Antibody mutations at the surface of a DUF739 family protein

The target, a DUF739 family protein: MGYTYDKLRGRIIEKYGSQEKYADVLGISTNSLSKKMTGKTGFSQKDITIWADLLNIDKAEYGEYFFN

The starting antibody Fv: VH: QVQLQESGPGLVKPSQTLSLTCSFSGFSLSSDDHVAGWIRQPSGKGLEWLAHILFRNIKRYNPSLKSRLTISKDTSKNQVSLKITSVTAADTAVYFCAHRLIGYHGFAYWGQGTLVTVSS VL: DIQMTQSTSSLSASVGDRVTITCRASQSISKYLNWYQQKPGKAVKLLIYYASTLQSGVPSRFSGSGSGTDYTLTISSLQQEDFATYFCQQHDDLPYTFGQGTKLEIK

This is the structural model for those sequences.
Amino acid sequence: MGYTYDKLRGRIIEKYGSQEKYADVLGISTNSLSKKMTGKTGFSQKDITIWADLLNIDKAEYGEYFFN
Amino acid sequence: QVQLQESGPGLVKPSQTLSLTCSFSGFSLSSDDHVAGWIRQPSGKGLEWLAHILFRNIKRYNPSLKSRLTISKDTSKNQVSLKITSVTAADTAVYFCAHRLIGYHGFAYWGQGTLVTVSS
Amino acid sequence: DIQMTQSTSSLSASVGDRVTITCRASQSISKYLNWYQQKPGKAVKLLIYYASTLQSGVPSRFSGSGSGTDYTLTISSLQQEDFATYFCQQHDDLPYTFGQGTKLEIK
Repeated sequence: MGYTYDKLRGRIIEKYGSQEKYADVLGISTNSLSKKMTGKTGFSQKDITIWADLLNIDKAEYGEYFFN
Repeated sequence: QVQLQESGPGLVKPSQTLSLTCSFSGFSLSSDDHVAGWIRQPSGKGLEWLAHILFRNIKRYNPSLKSRLTISKDTSKNQVSLKITSVTAADTAVYFCAHRLIGYHGFAYWGQGTLVTVSS
Repeated sequence: DIQMTQSTSSLSASVGDRVTITCRASQSISKYLNWYQQKPGKAVKLLIYYASTLQSGVPSRFSGSGSGTDYTLTISSLQQEDFATYFCQQHDDLPYTFGQGTKLEIK
């Protein structure tokens, strides 16, 4: 079973305007970001905490954004 | 047990660069869990967030000041620094360093603050 | 920038009083709001985060509530040590911004 990231994608656009801009802030390539958003690579626990911090996501909301 | 201590010049002349250092104890800045930031308070006024730094040197700046600010960390000294270029009297304030864990949205630990006066 | 307004700059109260301090955001901040306490000569103290979650070690007489644009900090029975300045702070968007503060003074 793969996760869906529609809510996460919407949050990225809301806060940064584009996935390209967000990848720049995060310090990774747009290809690496795309692989995470399509499920080709997973999110580590550390990835989730950094992304949640940069996207102003509270711990209570992690399920909606990362585990849907 | 977490403690933060600001160090600054006290007095800086206009147009010079203000340099501040925050020393941390009770945890290591090389750990991935910590966010360190700088907040200032001009006399009789409210608090103004300046910048913070996450692990892997991810930095966020107050946009109104971004061109003048540089935040950095030195993990070997367990220190975070802030530089403000081209200072004016408007930069006179008490400067606080502050700490939060990644994923927590409030700065739980603050230093006592250090007064910096910009004066001719 | 999201502006945070604390409409009351100073409040007078007595020990034992119930005190409410309000904070209004210029747009919805979805409960991304913190409350801090500041006393002269002491480190700033986080009281409440995510609008209503009590920080560890903070007395239960402190509580926070609100949603959207309107938020409150309540002290249910004021103690001598609670005379301080109180600030709200939003973290929904950068820059993080603070209210101007409400100074709670002894009556």

The site is mostly helical. The heavy chain meets target Y16 and the stretch from K46 to K59, which mixes charged and hydrophobic side chains, while the light chain lies near R11, K15, N56 and D58. Antibody residues carry H: (heavy) or L: (light), target residues have no prefix, and numbering is sequential along each chain. All structures and outcomes here are computed predictions about the interface, not measurements.

1. Q: H:D32 forms a salt bridge with K46, and H:I102 rests against T49. What is the net effect on binding of H:D32E+H:I102K?

A: A predicted net loss. The antibody docks differently, with H:E32 pairing with K21 and H:K102 lying against D24, close to the like charge of K21. Neither mutation can be blamed alone, and the starting antibody remains the working design.

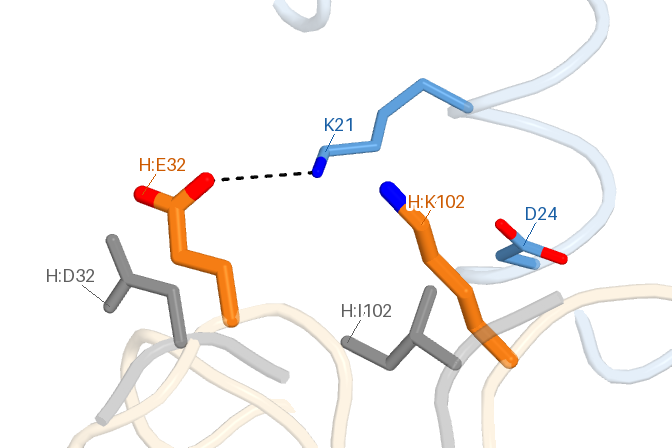
H:D32E+H:I102K near K21 and D24, with the old binder laid onto the new pose, old side chains gray, new ones orange and target residues blue. Here and below, any dashes link polar atoms that lie close in one sampled model; the description keeps to bonds found in a majority of the models.

2. Q: H:R60 lies against Y16 and hydrogen-bonds to it, while the L:H91 backbone bonds to N56. Is H:R60W+L:H91Q positive, negative or null for affinity?

A: Strongly negative, by prediction. No reliable pose emerges, so contacts cannot explain the loss.

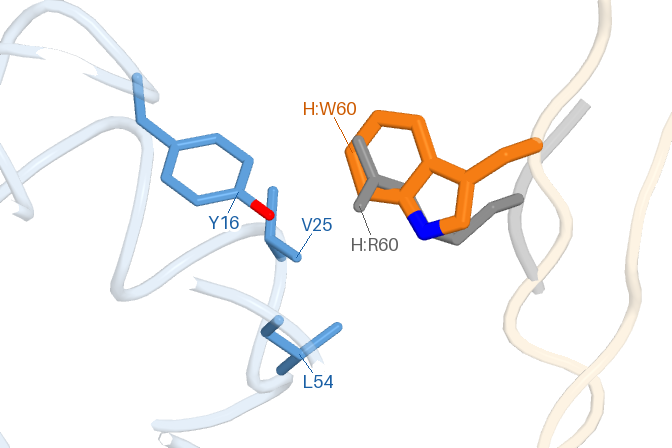
H:R60W with target Y16, V25 and L54.

3. Q: H:I102 touches T49, and L:D92 makes a salt bridge to K15 plus backbone hydrogen bonds to K15 and N56. Is binding preserved in H:I102L+L:D92Y?

A: Preserved and improved in the model, making this the working design. H:L102 reaches T49, I50 and D53. L:Y92 keeps the backbone bonds and hydrogen-bonds to E14, while L:D93 takes over the K15 salt bridge. Broader packing, the new polar contact or both may help.

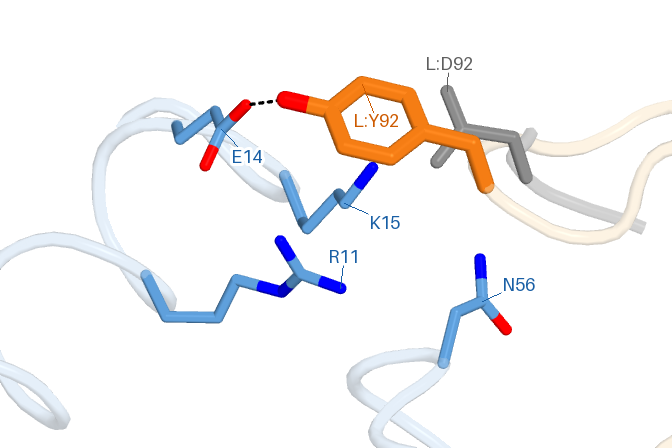
L:D92Y with target R11, E14, K15 and N56.

4. Q: H:I58 sits against target L54, and L:Y50 against D58 and A60. What is the call on H:I58M+L:Y50R: keep, cut or indifferent?

A: Cut; predicted binding worsens. H:M58 still meets target L54, and L:R50 forms salt bridges with D58 and E61. These contacts leave the loss unexplained, though charge pairs do not always repay the cost of shedding water.

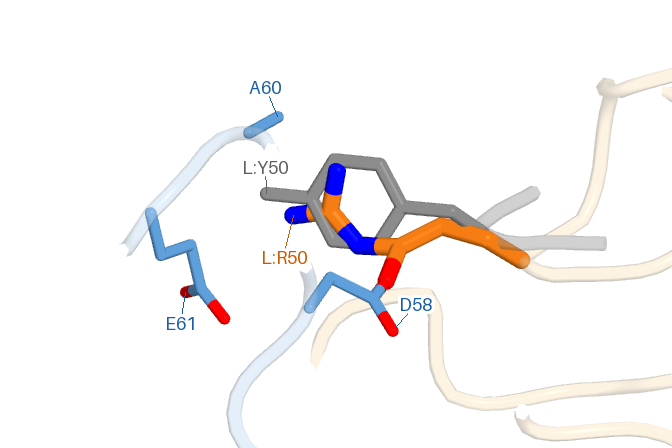
L:Y50R with target D58, A60 and E61.

5. Q: H:I58, in CDR-H2, leans on target L54. What is the net effect of H:I58V?

A: A net loss in computed binding. Valine, one carbon smaller, only grazes target V25 and L54, suggesting that this hydrophobic patch needs a side chain with more reach.

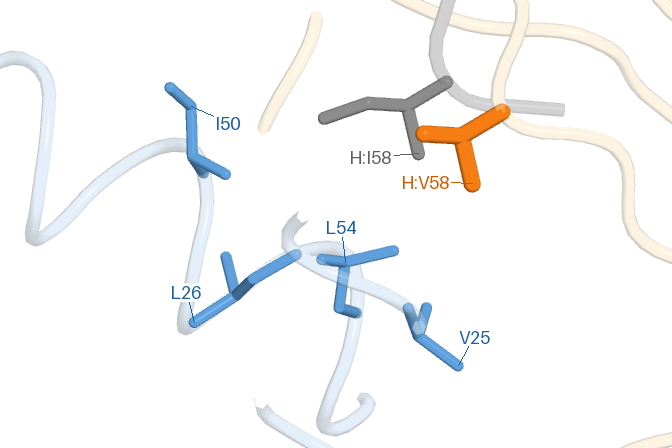
H:I58V with target V25, L26, I50 and L54.

6. Q: L:Y92 hydrogen-bonds to E14 and, through its backbone, to K15 and N56. How does the reversion L:Y92D rate for affinity: positive, negative or null?

A: Negative, the prediction says. Aspartate retains the backbone bonds and pairs with R11 and K15, but sits near the negative E14. Tyrosine seems to suit this patch of mixed charge better, at least in this background.

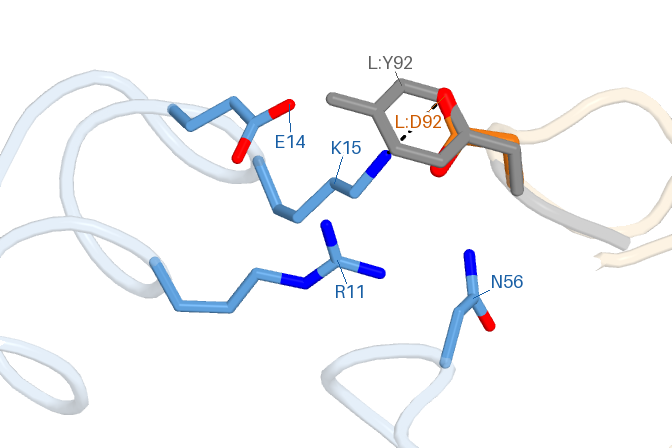
L:Y92D with target R11, E14, K15 and N56.

7. Q: L:H91 only brushes N56 and D58, while L:Y92 bonds to E14, K15 and N56. Is binding preserved in L:H91N+L:Y92D?

A: No, it is predicted to fall. The L:N91 backbone bonds to N56, and L:D92 takes the K15 salt bridge from L:D93, with no bond to E14. Candidate 6 suggests that removing the tyrosine could account for the decline.

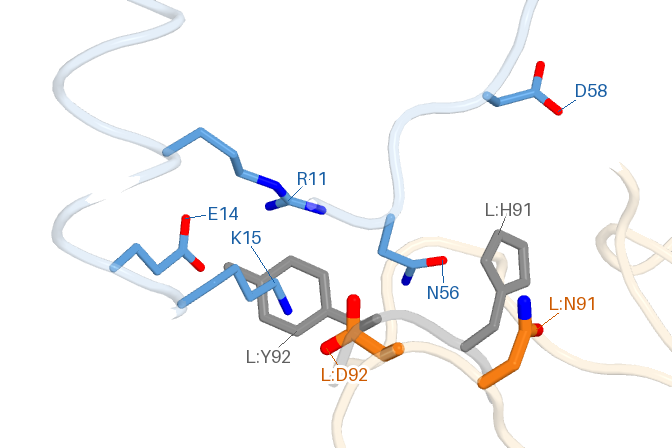
L:H91N+L:Y92D with target R11, E14, K15, N56 and D58.

8. Q: H:L54 rests against D53. Keep, cut or indifferent for H:L54Y?

A: Keep; modelled binding improves, and this becomes the working design. Tyrosine hydrogen-bonds to D53 and lies against target D53 and L54, so its combination of ring and hydroxyl probably suits this helix. Nearby, H:R56 gains a salt bridge with D47 and contact with I50, and H:I58 reaches target L26. The gain comes despite lost hydrogen bonds from L:Y32 to E61 and from L:Y92 to E14.

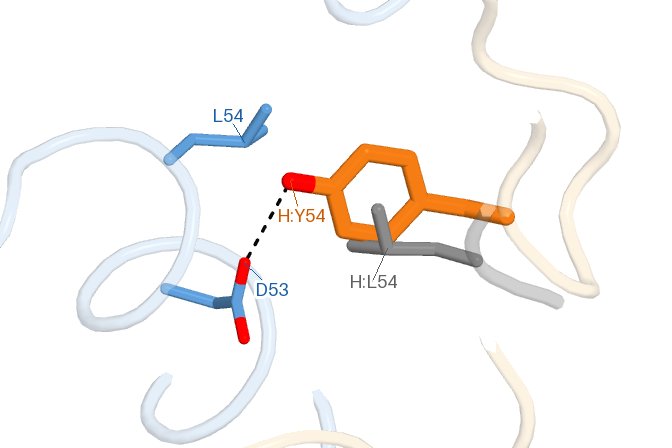
H:L54Y with target D53 and L54.

9. Q: H:L102, in CDR-H3, nestles against T49, I50 and D53. What does H:L102N do to binding overall?

A: A net loss is expected. Asparagine retains only T49, and contacts gained by H:Y104 and H:H105 do not compensate. A polar amide is probably a poor substitute for leucine beside the hydrophobic I50.

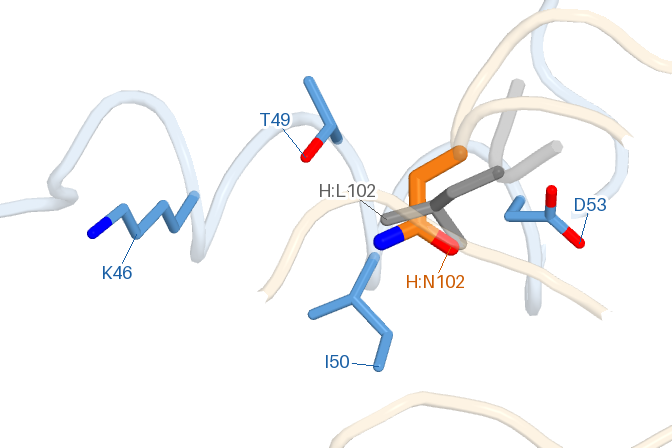
H:L102N with target K46, T49, I50 and D53.

10. Q: H:D32 pairs with K46, and H:L102 covers T49, I50 and D53. Is H:D32V+H:L102H positive, negative or null for affinity?

A: Strongly negative, as computed. H:V32 touches K46 without a salt bridge. H:H102 meets T49 and I50 and bonds to the T49 backbone, but loses D53. Both the missing charge pair and the altered packing may contribute.

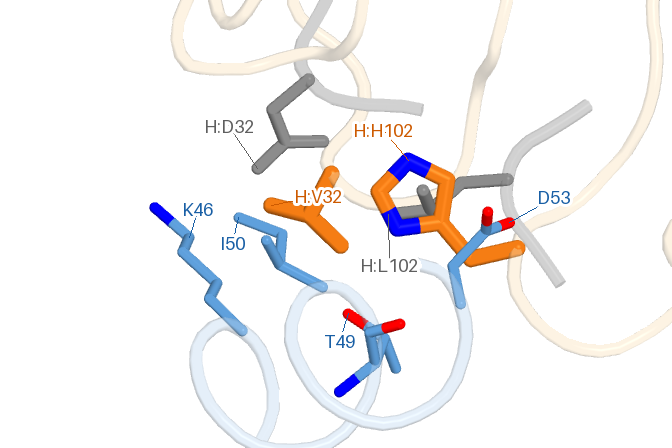
H:D32V+H:L102H with target K46, T49, I50 and D53.

11. Q: H:L101 makes no consistent target contact, and L:H91 just grazes N56. Is binding preserved in H:L101E+L:H91N?

A: Yes, essentially preserved in the prediction, and the working design stays unchanged. H:E101 also finds no lasting partner. L:N91 gains a backbone hydrogen bond to N56 while H:G103 loses its own to D53, changes that may offset each other.

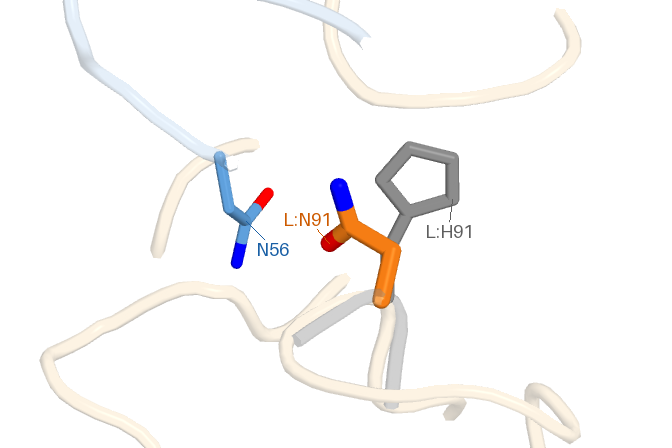
L:H91N with target N56.

12. Q: L:Y32 lies against N56 and hydrogen-bonds to its backbone, while L:Y50 now only skims D58. What is the call on L:Y32Q+L:Y50I?

A: Keep; predicted binding improves, and both mutations join the working design. L:Q32 preserves the backbone bond, and L:I50 has no stable contact. L:Y92 regains its bond to E14 but loses that to N56. The contacts do not clearly explain the gain, and neither mutation earns sole credit.

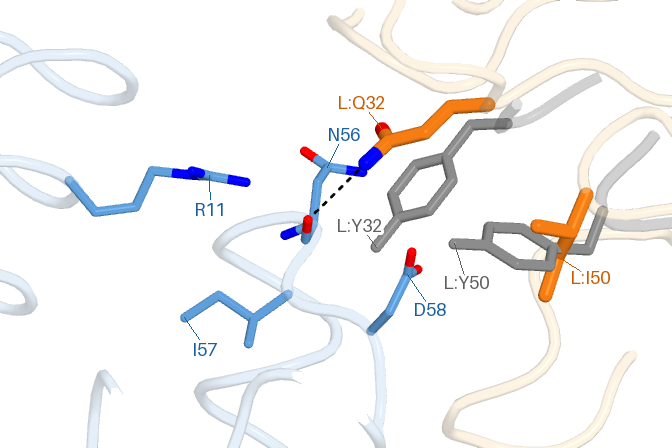
L:Y32Q+L:Y50I with target R11, N56, I57 and D58.

13. Q: H:L102 still contacts T49, I50 and D53. What is the net effect of H:L102K?

A: A large predicted loss, with no dependable pose to inspect. Burying a charge where leucine packs is plausibly costly, in line with the declines for candidates carrying asparagine or histidine here.

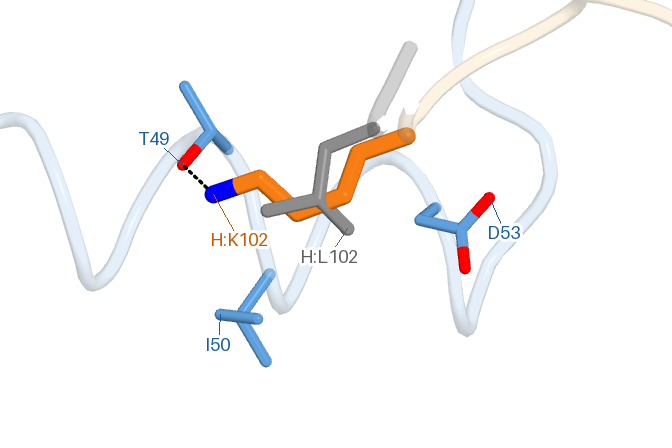
H:L102K with target T49, I50 and D53.

14. Q: H:R56 forms a salt bridge with D47. Does H:R56D rate as positive, negative or null for affinity?

A: Negative, according to the model. The antibody adopts another pose, in which H:D56 hydrogen-bonds to S29 and N31. Reversing the charge probably turns attraction to D47 into repulsion.

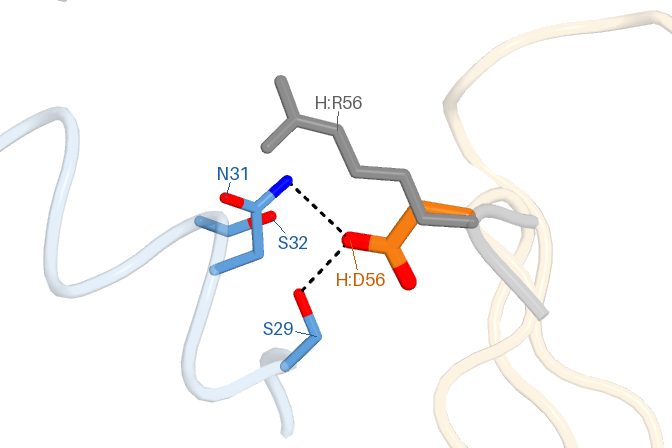
H:R56D with target S29, N31 and S32, the old binder laid onto the new pose.

15. Q: H:R60 bonds to Y16 and rests on Y16 and V25, while L:Y92 bonds to E14 and K15. Is binding preserved in H:R60Q+L:Y92D?

A: Yes, computed binding is about level, and neither mutation is carried forward. H:Q60 keeps the Y16 bond, and L:D92 pairs with K15 in place of L:D93 and adds a backbone bond to N56. H:L102 loses I50, and L:Q32 loses its N56 bond. Since L:Y92D alone hurts in candidate 6, either glutamine compensates or the tyrosine matters less in this background.

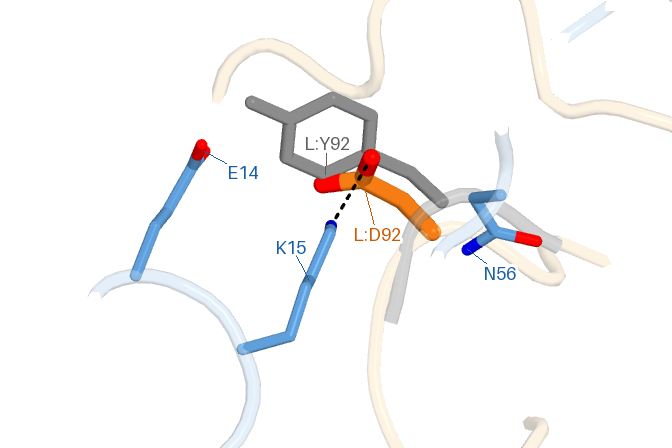
L:Y92D with target E14, K15 and N56.

16. Q: H:Y54 presses against target I50, D53 and L54 and hydrogen-bonds to D53. Keep, cut or indifferent for H:Y54R?

A: Cut; predicted binding worsens sharply, and the pose is too uncertain to read. Although arginine could in principle pair with D53, this partly hydrophobic spot seems to prefer uncharged side chains, tyrosine more than leucine.

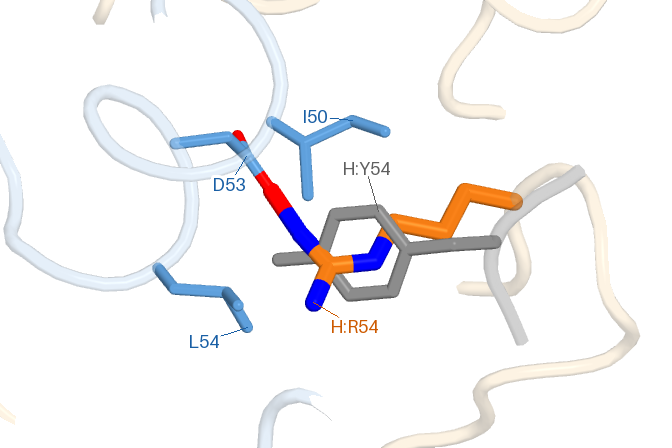
H:Y54R with target I50, D53 and L54.

The best design overall is candidate 12, which carries H:L54Y+H:I102L+L:Y32Q+L:Y50I+L:D92Y. It is predicted to bind far better than the start, with moderate confidence in the modelled interface.

Its sequence: VH: QVQLQESGPGLVKPSQTLSLTCSFSGFSLSSDDHVAGWIRQPSGKGLEWLAHIYFRNIKRYNPSLKSRLTISKDTSKNQVSLKITSVTAADTAVYFCAHRLLGYHGFAYWGQGTLVTVSS VL: DIQMTQSTSSLSASVGDRVTITCRASQSISKQLNWYQQKPGKAVKLLIYIASTLQSGVPSRFSGSGSGTDYTLTISSLQQEDFATYFCQQHYDLPYTFGQGTKLEIK

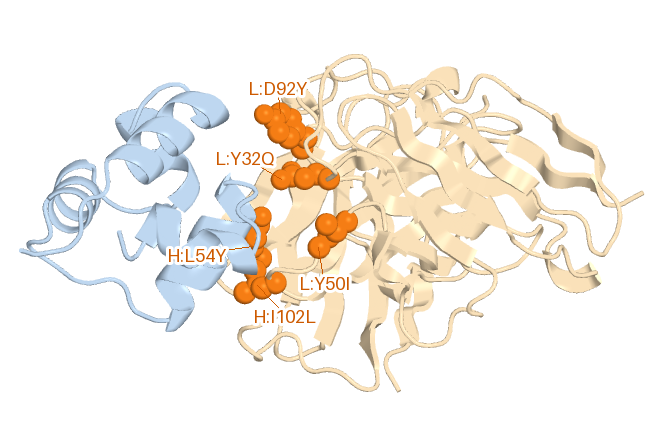
The final complex, with the target pale blue, the binder pale orange and side chains that differ from the start as orange spheres.

The predictions favor a binder that covers the helical face around T49, I50 and D53 with uncharged side chains: tyrosine at H:54 for packing and hydrogen bonding, leucine at H:102, and isoleucine at H:58 to reach target V25, L26 and L54. Around this core they favor complementary charges, with H:D32 facing K46, H:R56 facing D47 and, though never varied, H:R100 facing D53 and L:D93 facing K15. A hydrogen-bonding side chain at H:60 appears to suit Y16. On the light chain they favor L:Q32 and L:I50 as a pair, and tyrosine at L:92 depending on context.

They disfavor polar or charged residues at H:102, arginine at H:54, shortening H:58 to valine and reversing the charge at H:56. They also caution against trusting added salt bridges alone, which accompany weaker predicted binding in candidates 4 and 6.